# Recognizing a strand edge and its neighbouring loop: a helical minibinder against a DUF7264 domain

The target is a DUF7264 domain-containing protein from unclassified Nocardia, and the binder is a 91-residue helical minibinder.

Target sequence: MTIGNVPIHDRLILVAGQDLLHEIRLPADSRLEVGTAVKLVIYDRTEATQLATWPASVDTDRVRWTVTSEQTDQITSPGARFRIYVDYPDDTTQCWYAGPVYRYH

Starting binder sequence: QSPAEREAEEDMIGDYMDEALARGDPEFIALSRRVVEARGGPEAQRRAAQDLAALVLAQRGEGPPSVVLDMDEEMPIQVVWWAEEAVRRAQ

Predicted complex (target, then binder):
Amino acid sequence: MTIGNVPIHDRLILVAGQDLLHEIRLPADSRLEVGTAVKLVIYDRTEATQLATWPASVDTDRVRWTVTSEQTDQITSPGARFRIYVDYPDDTTQCWYAGPVYRYH
Amino acid sequence: QSPAEREAEEDMIGDYMDEALARGDPEFIALSRRVVEARGGPEAQRRAAQDLAALVLAQRGEGPPSVVLDMDEEMPIQVVWWAEEAVRRAQ
């Protein structure tokens, strides 16, 4: 028996000089409640230090990031980690994704 | 090798690289400069990164794991991060 919701384990890819453009679409029968906030958080490898927070543009059926290369190139801490958090209007927080940041130099 | 086992090896190498970065031994810094300054494009840089990882693993009495030795593996590319930081700290 497993208790709790495990975030999806995946890799965040950053390429030197490349903007990060990403979209998560919800299933057709799902909608994000108005007031939902979504953010991508970058941590150092130990997850003890938050290095950056990149809020998403939130719509009812999707969330989108446009993060400039100037912002993503600032992530220089080796082996950084990321998480995607969702803050619902009822003050519930969920972690959708968690994993390593892979950087191409 | 399963994805979980690969990630565990990458985490182990990350830990060793963090320790080597903190020590800042001259040989580690010198090989890190070779990684940063590698000529011959991405494959040359990956080979230099493999040499750096091999140094770090040898200092712990270990041979390089497969995630470091294979030119198609991602870990040598990620070792470049530690090399860049080592060079930055040495400036």

Every structure here is a computed model, and every verdict on binding rests on a model's estimate of the interface, not on a measurement.

The site combined the target's final strand, Pro100 to Tyr104, with the loop from Ile75 to Ala80, plus Arg45 and the terminal His105. It offered aromatic rings, exposed backbone and positive charge. Two binder helices covered it. On helix 1, binder Asp15 and Asp18 formed salt bridges with target Arg45, while the backbone of binder Asp11 hydrogen-bonded to the same arginine. On helix 4, binder Trp81 lay across the loop and strand, Trp82 packed against target Arg45, Pro78 and Gly79, and Gln78 hydrogen-bonded to the backbone of target Arg103. This starting design was the first running best.

## Helix 1 and the outlying loops

The first candidate combined p.Gly14Tyr and p.Leu21Met, both on helix 1. It was much less likely to bind, by the model, and the running best stayed as it was. Binder Gly14 had made only slight contact with target Arg45, and Leu21 had no steady partner. The model found no trustworthy placement for the new complex, so its contacts cannot explain the fall, nor can the two swaps be told apart.

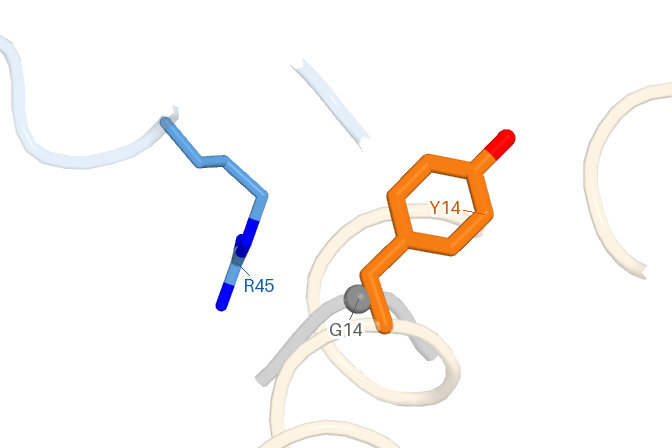
Close-up of p.Gly14Tyr beside target Arg45, with the old side chain in gray, the new one in orange and the target residue in blue. The close-ups each come from a single predicted structure, whose polar contacts are dashed; the text counts only contacts that most of the models share.

The next candidate carried p.Gly41Asp, in a binder loop away from the target. It was more likely to bind, by the model, and became the running best. Neither residue touched the target. Elsewhere, binder Glu74 gained a hydrogen bond to target Tyr102, and Gln78 gained one to the backbone of target Val101, while Glu7, Glu10 and Asp11 on helix 1 lost theirs. The contacts show a shift in the interface, but not why an aspartate in this loop would cause it.

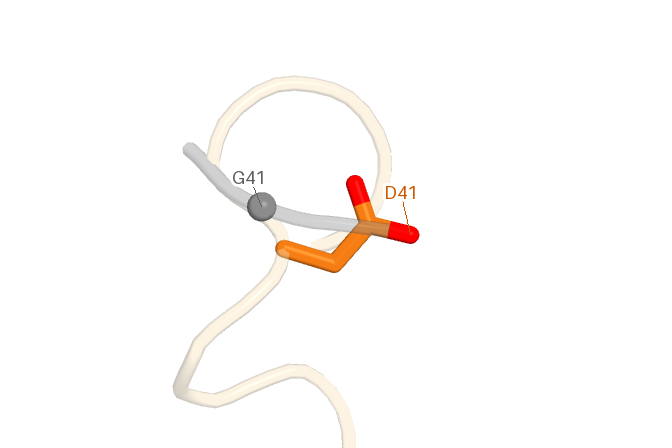
Close-up of p.Gly41Asp, with the old binder laid onto the new pose and no target residue near enough to be drawn.

Next, p.Gly14Tyr was tried alone on the new running best. This candidate was less likely to bind, by the model, and was not carried forward. Binder Tyr14 did pack on target Arg45, and binder Asp11 gained a salt bridge there. However, Glu74 lost its hydrogen bond to target Tyr102, and Gln78 its bond to the backbone of target Val101. The gain near the arginine may not have repaid these polar losses on helix 4.

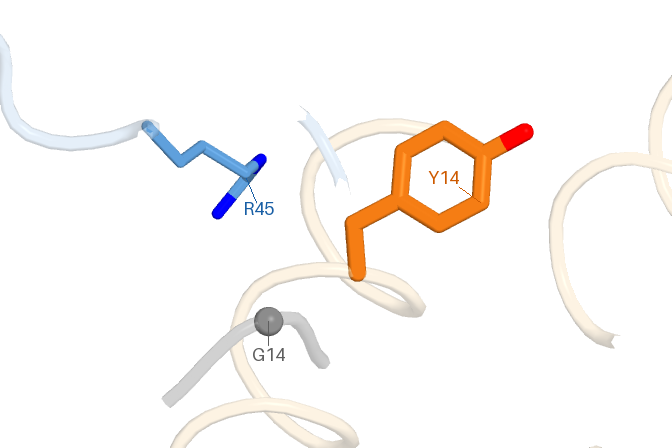
Close-up of p.Gly14Tyr against target Arg45.

The swap p.Asp70Asn, in the loop before helix 4, made a candidate about as likely to bind as the running best, which was kept. Neither side chain met the target. Binder Ile77 added packing on target Tyr104, with no clear benefit. Removing a negative charge here seemed to matter little, plausibly because the residue sat clear of the interface.

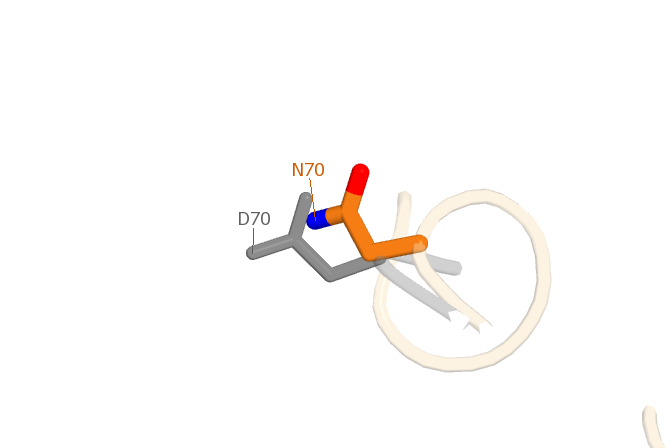
Close-up of p.Asp70Asn, where no target residue is near enough to be drawn.

## Helix 4 over the final strand

Three helix 4 swaps came together in the next candidate: p.Ile77Leu, p.Gln78Tyr and p.Glu84Ser. It was less likely to bind, by the model, and the running best stood. Binder Leu77 packed on target Tyr104 instead of Tyr102. Tyr78 packed on target Gly79 and Tyr102, but gave up glutamine's hydrogen bond to the backbone of Val101. Ser84 still packed on target His105. Binder Arg6 also came close to target Arg11, and this meeting of like charges may have contributed. The individual swaps cannot be separated.

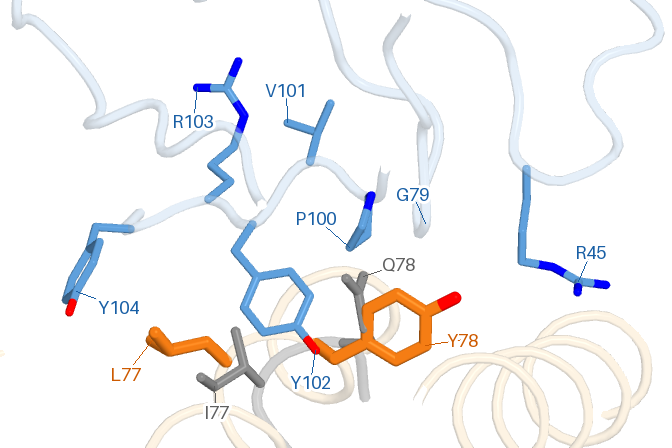
Close-up of p.Gln78Tyr and p.Ile77Leu near target Arg45, Gly79, Pro100, Val101, Tyr102, Arg103 and Tyr104.

The following candidate joined p.Gly14Ser and p.Asp18Ile on helix 1 to p.Gln78Leu on helix 4. By the model it was much less likely to bind, and it was dropped. In the running best, binder Asp18 held a salt bridge to target Arg45, and Gln78 a hydrogen bond to the backbone of Val101. Isoleucine and leucine cannot make those polar contacts, which may have hurt. No reliable pose emerged, though, so the cause remains open.

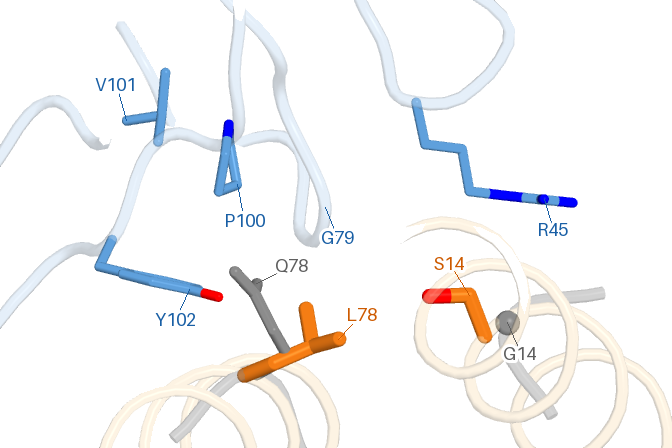
Close-up of p.Gln78Leu and p.Gly14Ser, with target Arg45, Gly79, Pro100, Val101 and Tyr102.

## Around target Arg45 and Pro78

Next came p.Leu69Glu, in a binder loop, with p.Trp82Tyr on helix 4. This candidate was more likely to bind, by the model, and became the running best. Position 69 touched nothing on the target before or after. Binder Trp82 had packed on target Arg45 and Pro78, whereas Tyr82 kept only the proline. Around it, binder Leu21 began packing on Pro78, the backbone of Asp11 bonded to Arg45, and Gln78 added a hydrogen bond to the backbone of Gly79. The smaller aromatic ring may have let neighbours settle closer, but the pair's effects were not separated.

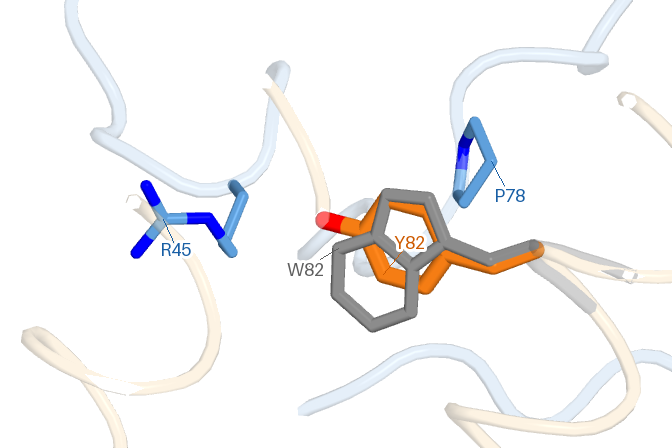
Close-up of p.Trp82Tyr beside target Arg45 and Pro78.

A helix 1 trio followed: p.Asp11Asn, p.Met12Arg and p.Gly14Tyr. The candidate was more likely to bind, by the model, and replaced the running best. Binder Asn11 hydrogen-bonded to target Arg45 through its side chain, where Asp11 had used its backbone. Tyr14 packed on the same arginine, and Tyr82 gained a hydrogen bond to it. Arg12 made no steady target contact. Binder Glu74 exchanged its hydrogen bond to Tyr102 for packing on Pro100. Polar and aromatic groups around one arginine plausibly helped, though no single swap can take the credit.

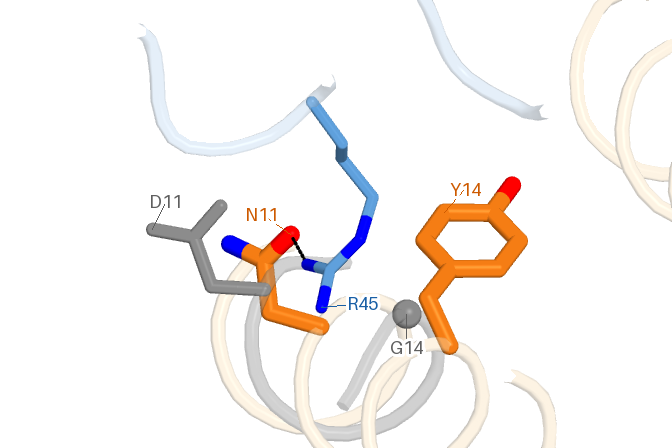
Close-up of p.Asp11Asn and p.Gly14Tyr around target Arg45.

## The loop near His105 and the span of Trp81

The next candidate held p.Arg39Gln, p.Gln78Met and p.Glu84Ser. It was much less likely to bind, by the model, and the running best was kept. Binder Gln39 gained a hydrogen bond to the backbone of target His105, and Ser84 one to His105 itself. Met78 still packed on Gly79 but lost glutamine's hydrogen bonds to the backbone of Gly79 and Val101. Methionine has no amide to restore them, which may account for part of the fall.

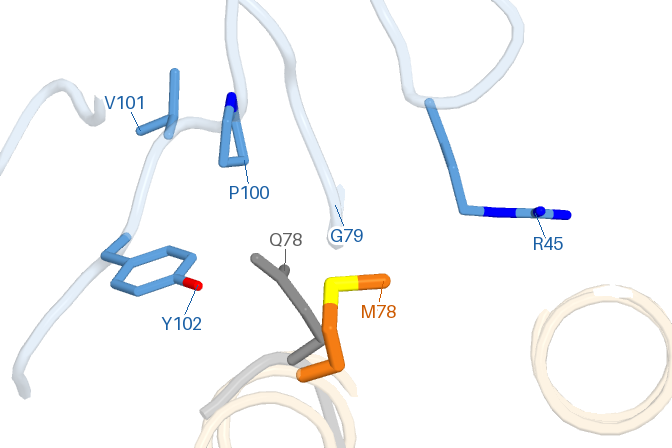
Close-up of p.Gln78Met near target Arg45, Gly79, Pro100, Val101 and Tyr102.

The loop swap p.Asp41Gly, which restored the starting residue, made a candidate much less likely to bind, by the model. The running best kept its aspartate. Again, position 41 itself had no target contact. Yet binder Asn11 lost its hydrogen bond to target Arg45, and Trp81 lost both its hydrogen bond to the backbone of Thr76 and its packing on Gly79. These distant losses fit the verdict, but do not reveal how the loop produced them.

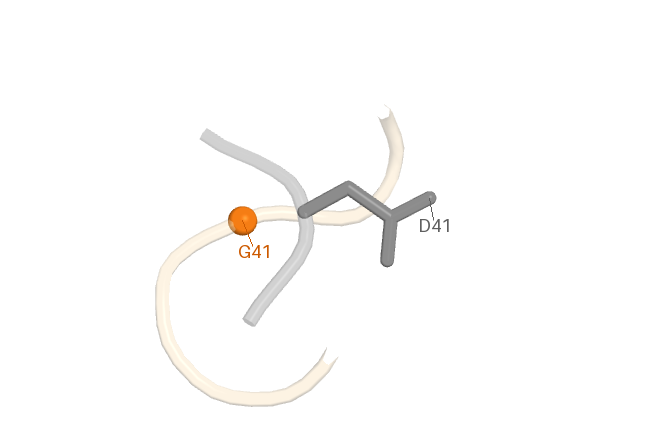
Close-up of p.Asp41Gly, with no target residue near enough to be drawn.

A single helix 4 swap, p.Trp81Leu, gave a candidate much less likely to bind, by the model, and it was set aside. Binder Trp81 had packed on target residues from Ile75 through Ala80 and on Val101, Arg103 and His105, with a hydrogen bond to the backbone of Thr76. Leucine is smaller and has no polar side-chain group, so it probably could not replace that reach. The model found no dependable pose with it.

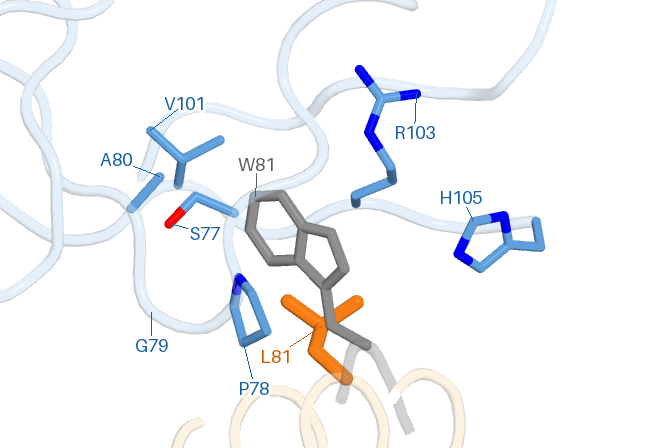
Close-up of p.Trp81Leu among target Ser77, Pro78, Gly79, Ala80, Val101, Arg103 and His105.

## Both helices along the strand and loop

The next candidate combined p.Tyr14Gln, p.Glu74Trp and p.Ile77Met. It was much less likely to bind, by the model, and was not adopted. Binder Gln14 still packed on target Arg45. Trp74 left Pro100 for Arg11 and Ile13 while keeping Tyr102, and Met77 touched both Tyr102 and Tyr104. Hydrogen bonds from Asn11 to Arg45 and from Gln78 to the backbone of Gly79 disappeared. The bulky tryptophan may have disturbed the fit, but the swaps were not isolated.

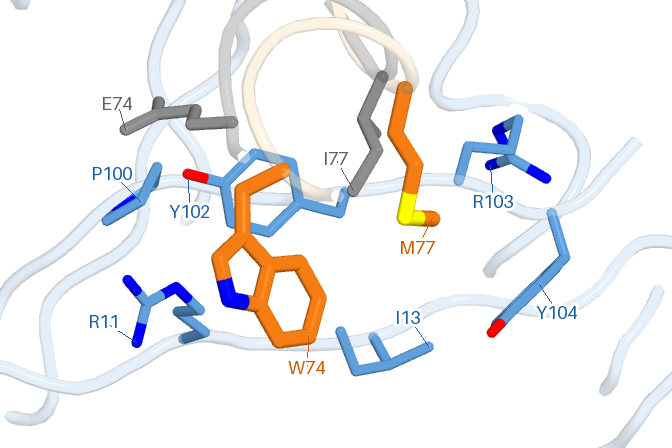
Close-up of p.Glu74Trp and p.Ile77Met near target Arg11, Ile13, Pro100, Tyr102, Arg103 and Tyr104.

With p.Leu21Ile and p.Arg39Leu, the candidate was much less likely to bind, by the model, and the running best remained. Binder Ile21 lost leucine's packing on target Pro78. Leu39 packed on His105, but Trp81 lost its own contact there, along with Gly79 and the hydrogen bond to the backbone of Thr76. The change of side-chain shape at position 21 may have mattered, although position 39 changed too.

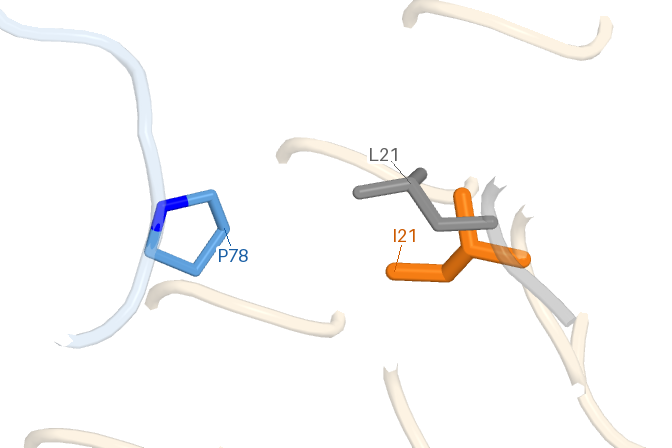
Close-up of p.Leu21Ile beside target Pro78.

Then p.Tyr82Trp alone restored the starting residue on helix 4. The candidate was much less likely to bind, by the model, and tyrosine was retained. Binder Trp82 packed on target Arg45, Pro78 and Gly79, a broader contact than Tyr82 made, but the tyrosine's hydrogen bond to Arg45 was gone. Leu21 also lost Pro78, and Glu74 lost Pro100. Tryptophan's extra bulk may have displaced these neighbours.

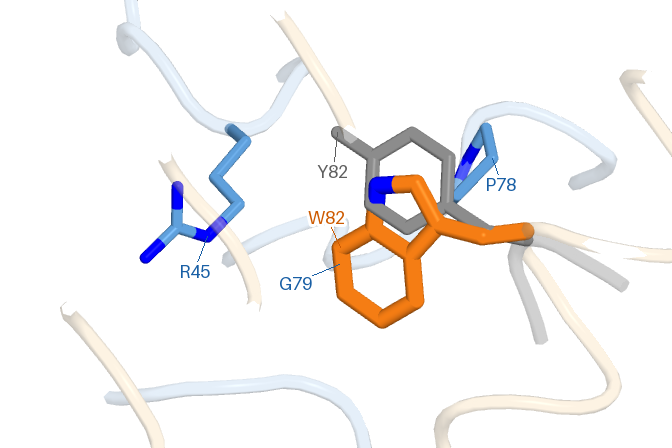
Close-up of p.Tyr82Trp beside target Arg45, Pro78 and Gly79.

Another trio was p.Leu21Ala, p.Glu84Gln and p.Arg88Tyr. By the model, this candidate was much less likely to bind, and it was rejected. Binder Ala21 no longer reached target Pro78, as expected for so small a side chain. Gln84 still packed on His105, while Tyr88 lost arginine's slight touch on Thr76. Trp81 again lost Gly79 and its bond to the backbone of Thr76. The trio leaves the main cause unresolved.

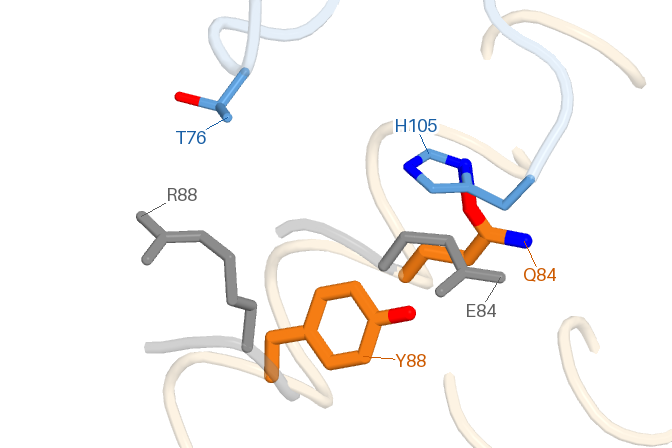
Close-up of p.Glu84Gln and p.Arg88Tyr near target Thr76 and His105.

On helix 1, p.Tyr14Gln was tested by itself. The candidate was less likely to bind, by the model, so tyrosine stayed. Both side chains packed on target Arg45, but with glutamine, binder Asn11 lost its hydrogen bond to that arginine and Trp81 its packing on Gly79. The loss of an aromatic ring beside the arginine may explain the drop.

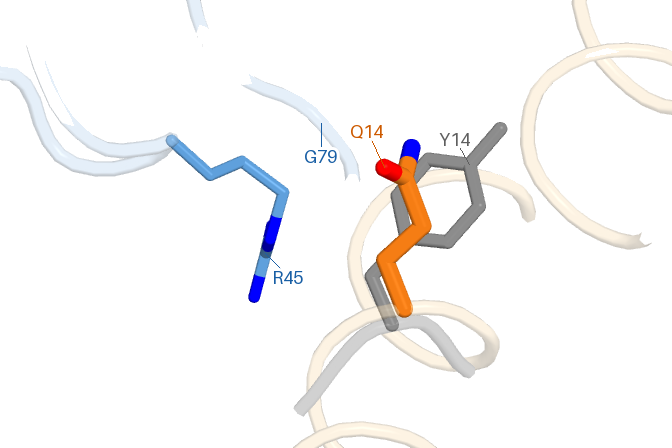
Close-up of p.Tyr14Gln near target Arg45 and Gly79.

The swap p.Glu84Gln, also alone, gave a candidate about as likely to bind as the running best, which was not replaced. Binder Glu84 and Gln84 both packed on target His105. The negative charge therefore seemed to add little here, perhaps because the two side chains are so similar in size.

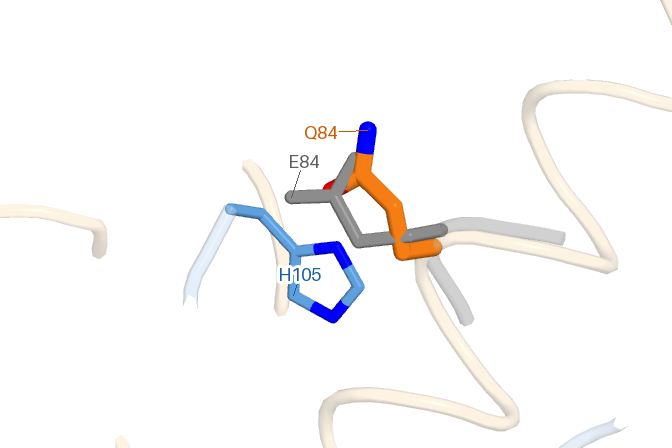
Close-up of p.Glu84Gln beside target His105.

## The complete interface

The overall best was the candidate that brought in p.Asp11Asn, p.Met12Arg and p.Gly14Tyr, on top of p.Gly41Asp, p.Leu69Glu and p.Trp82Tyr. It was much more likely to bind than the starting design, by the model, though whether it truly binds is unknown.

Final binder sequence: QSPAEREAEENRIYDYMDEALARGDPEFIALSRRVVEARGDPEAQRRAAQDLAALVLAQRGEGPPSVVEDMDEEMPIQVVWYAEEAVRRAQ

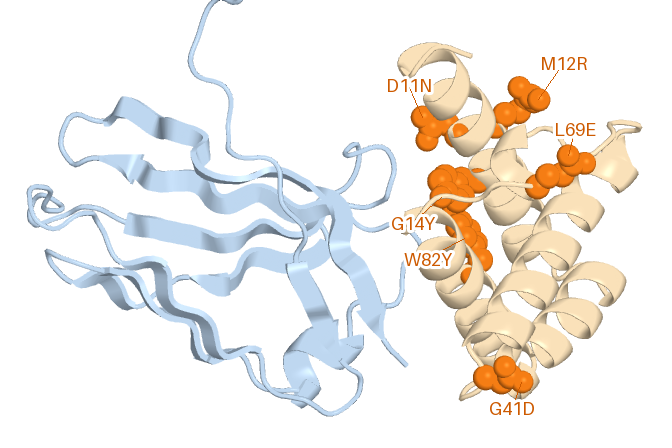
The whole final complex, with the target in pale blue, the binder in pale orange and the side chains that differ from the start as orange spheres.

## What this target wants from a binder

The predictions favor a large aromatic at position 81, spanning the target's loop and strand; leucine alone there was costly. At position 82 they favor tyrosine, which pairs with both Arg45 and Pro78, over the bulkier tryptophan.

Target Arg45 calls for acidic, polar and aromatic company. Asp15 and Asp18 supply charge, and Asn11 a hydrogen bond. Tyr14 depends on its setting: alone it lowered the prediction in an earlier background, yet in the final one it was preferred to glutamine.

At position 78, glutamine suits the exposed backbone of Gly79 and Val101. Tyrosine, leucine and methionine all appeared in weaker candidates, but always with other swaps. Leucine at 21, packing on Pro78, is favored with the same caution over isoleucine and alanine, as are Glu74 and Ile77 near Pro100 and Tyr102. Position 84 tolerates glutamate or glutamine against His105; serine was tried only in combinations that fell.

Finally, residues away from the interface deserve attention. Aspartate at 41 was favored over glycine in two backgrounds, for reasons the contacts do not show, while asparagine at 70 changed little. The things to avoid are shrinking Trp81, overfilling position 82, and trading polar side chains that reach Arg45 or the exposed backbone for greasy ones.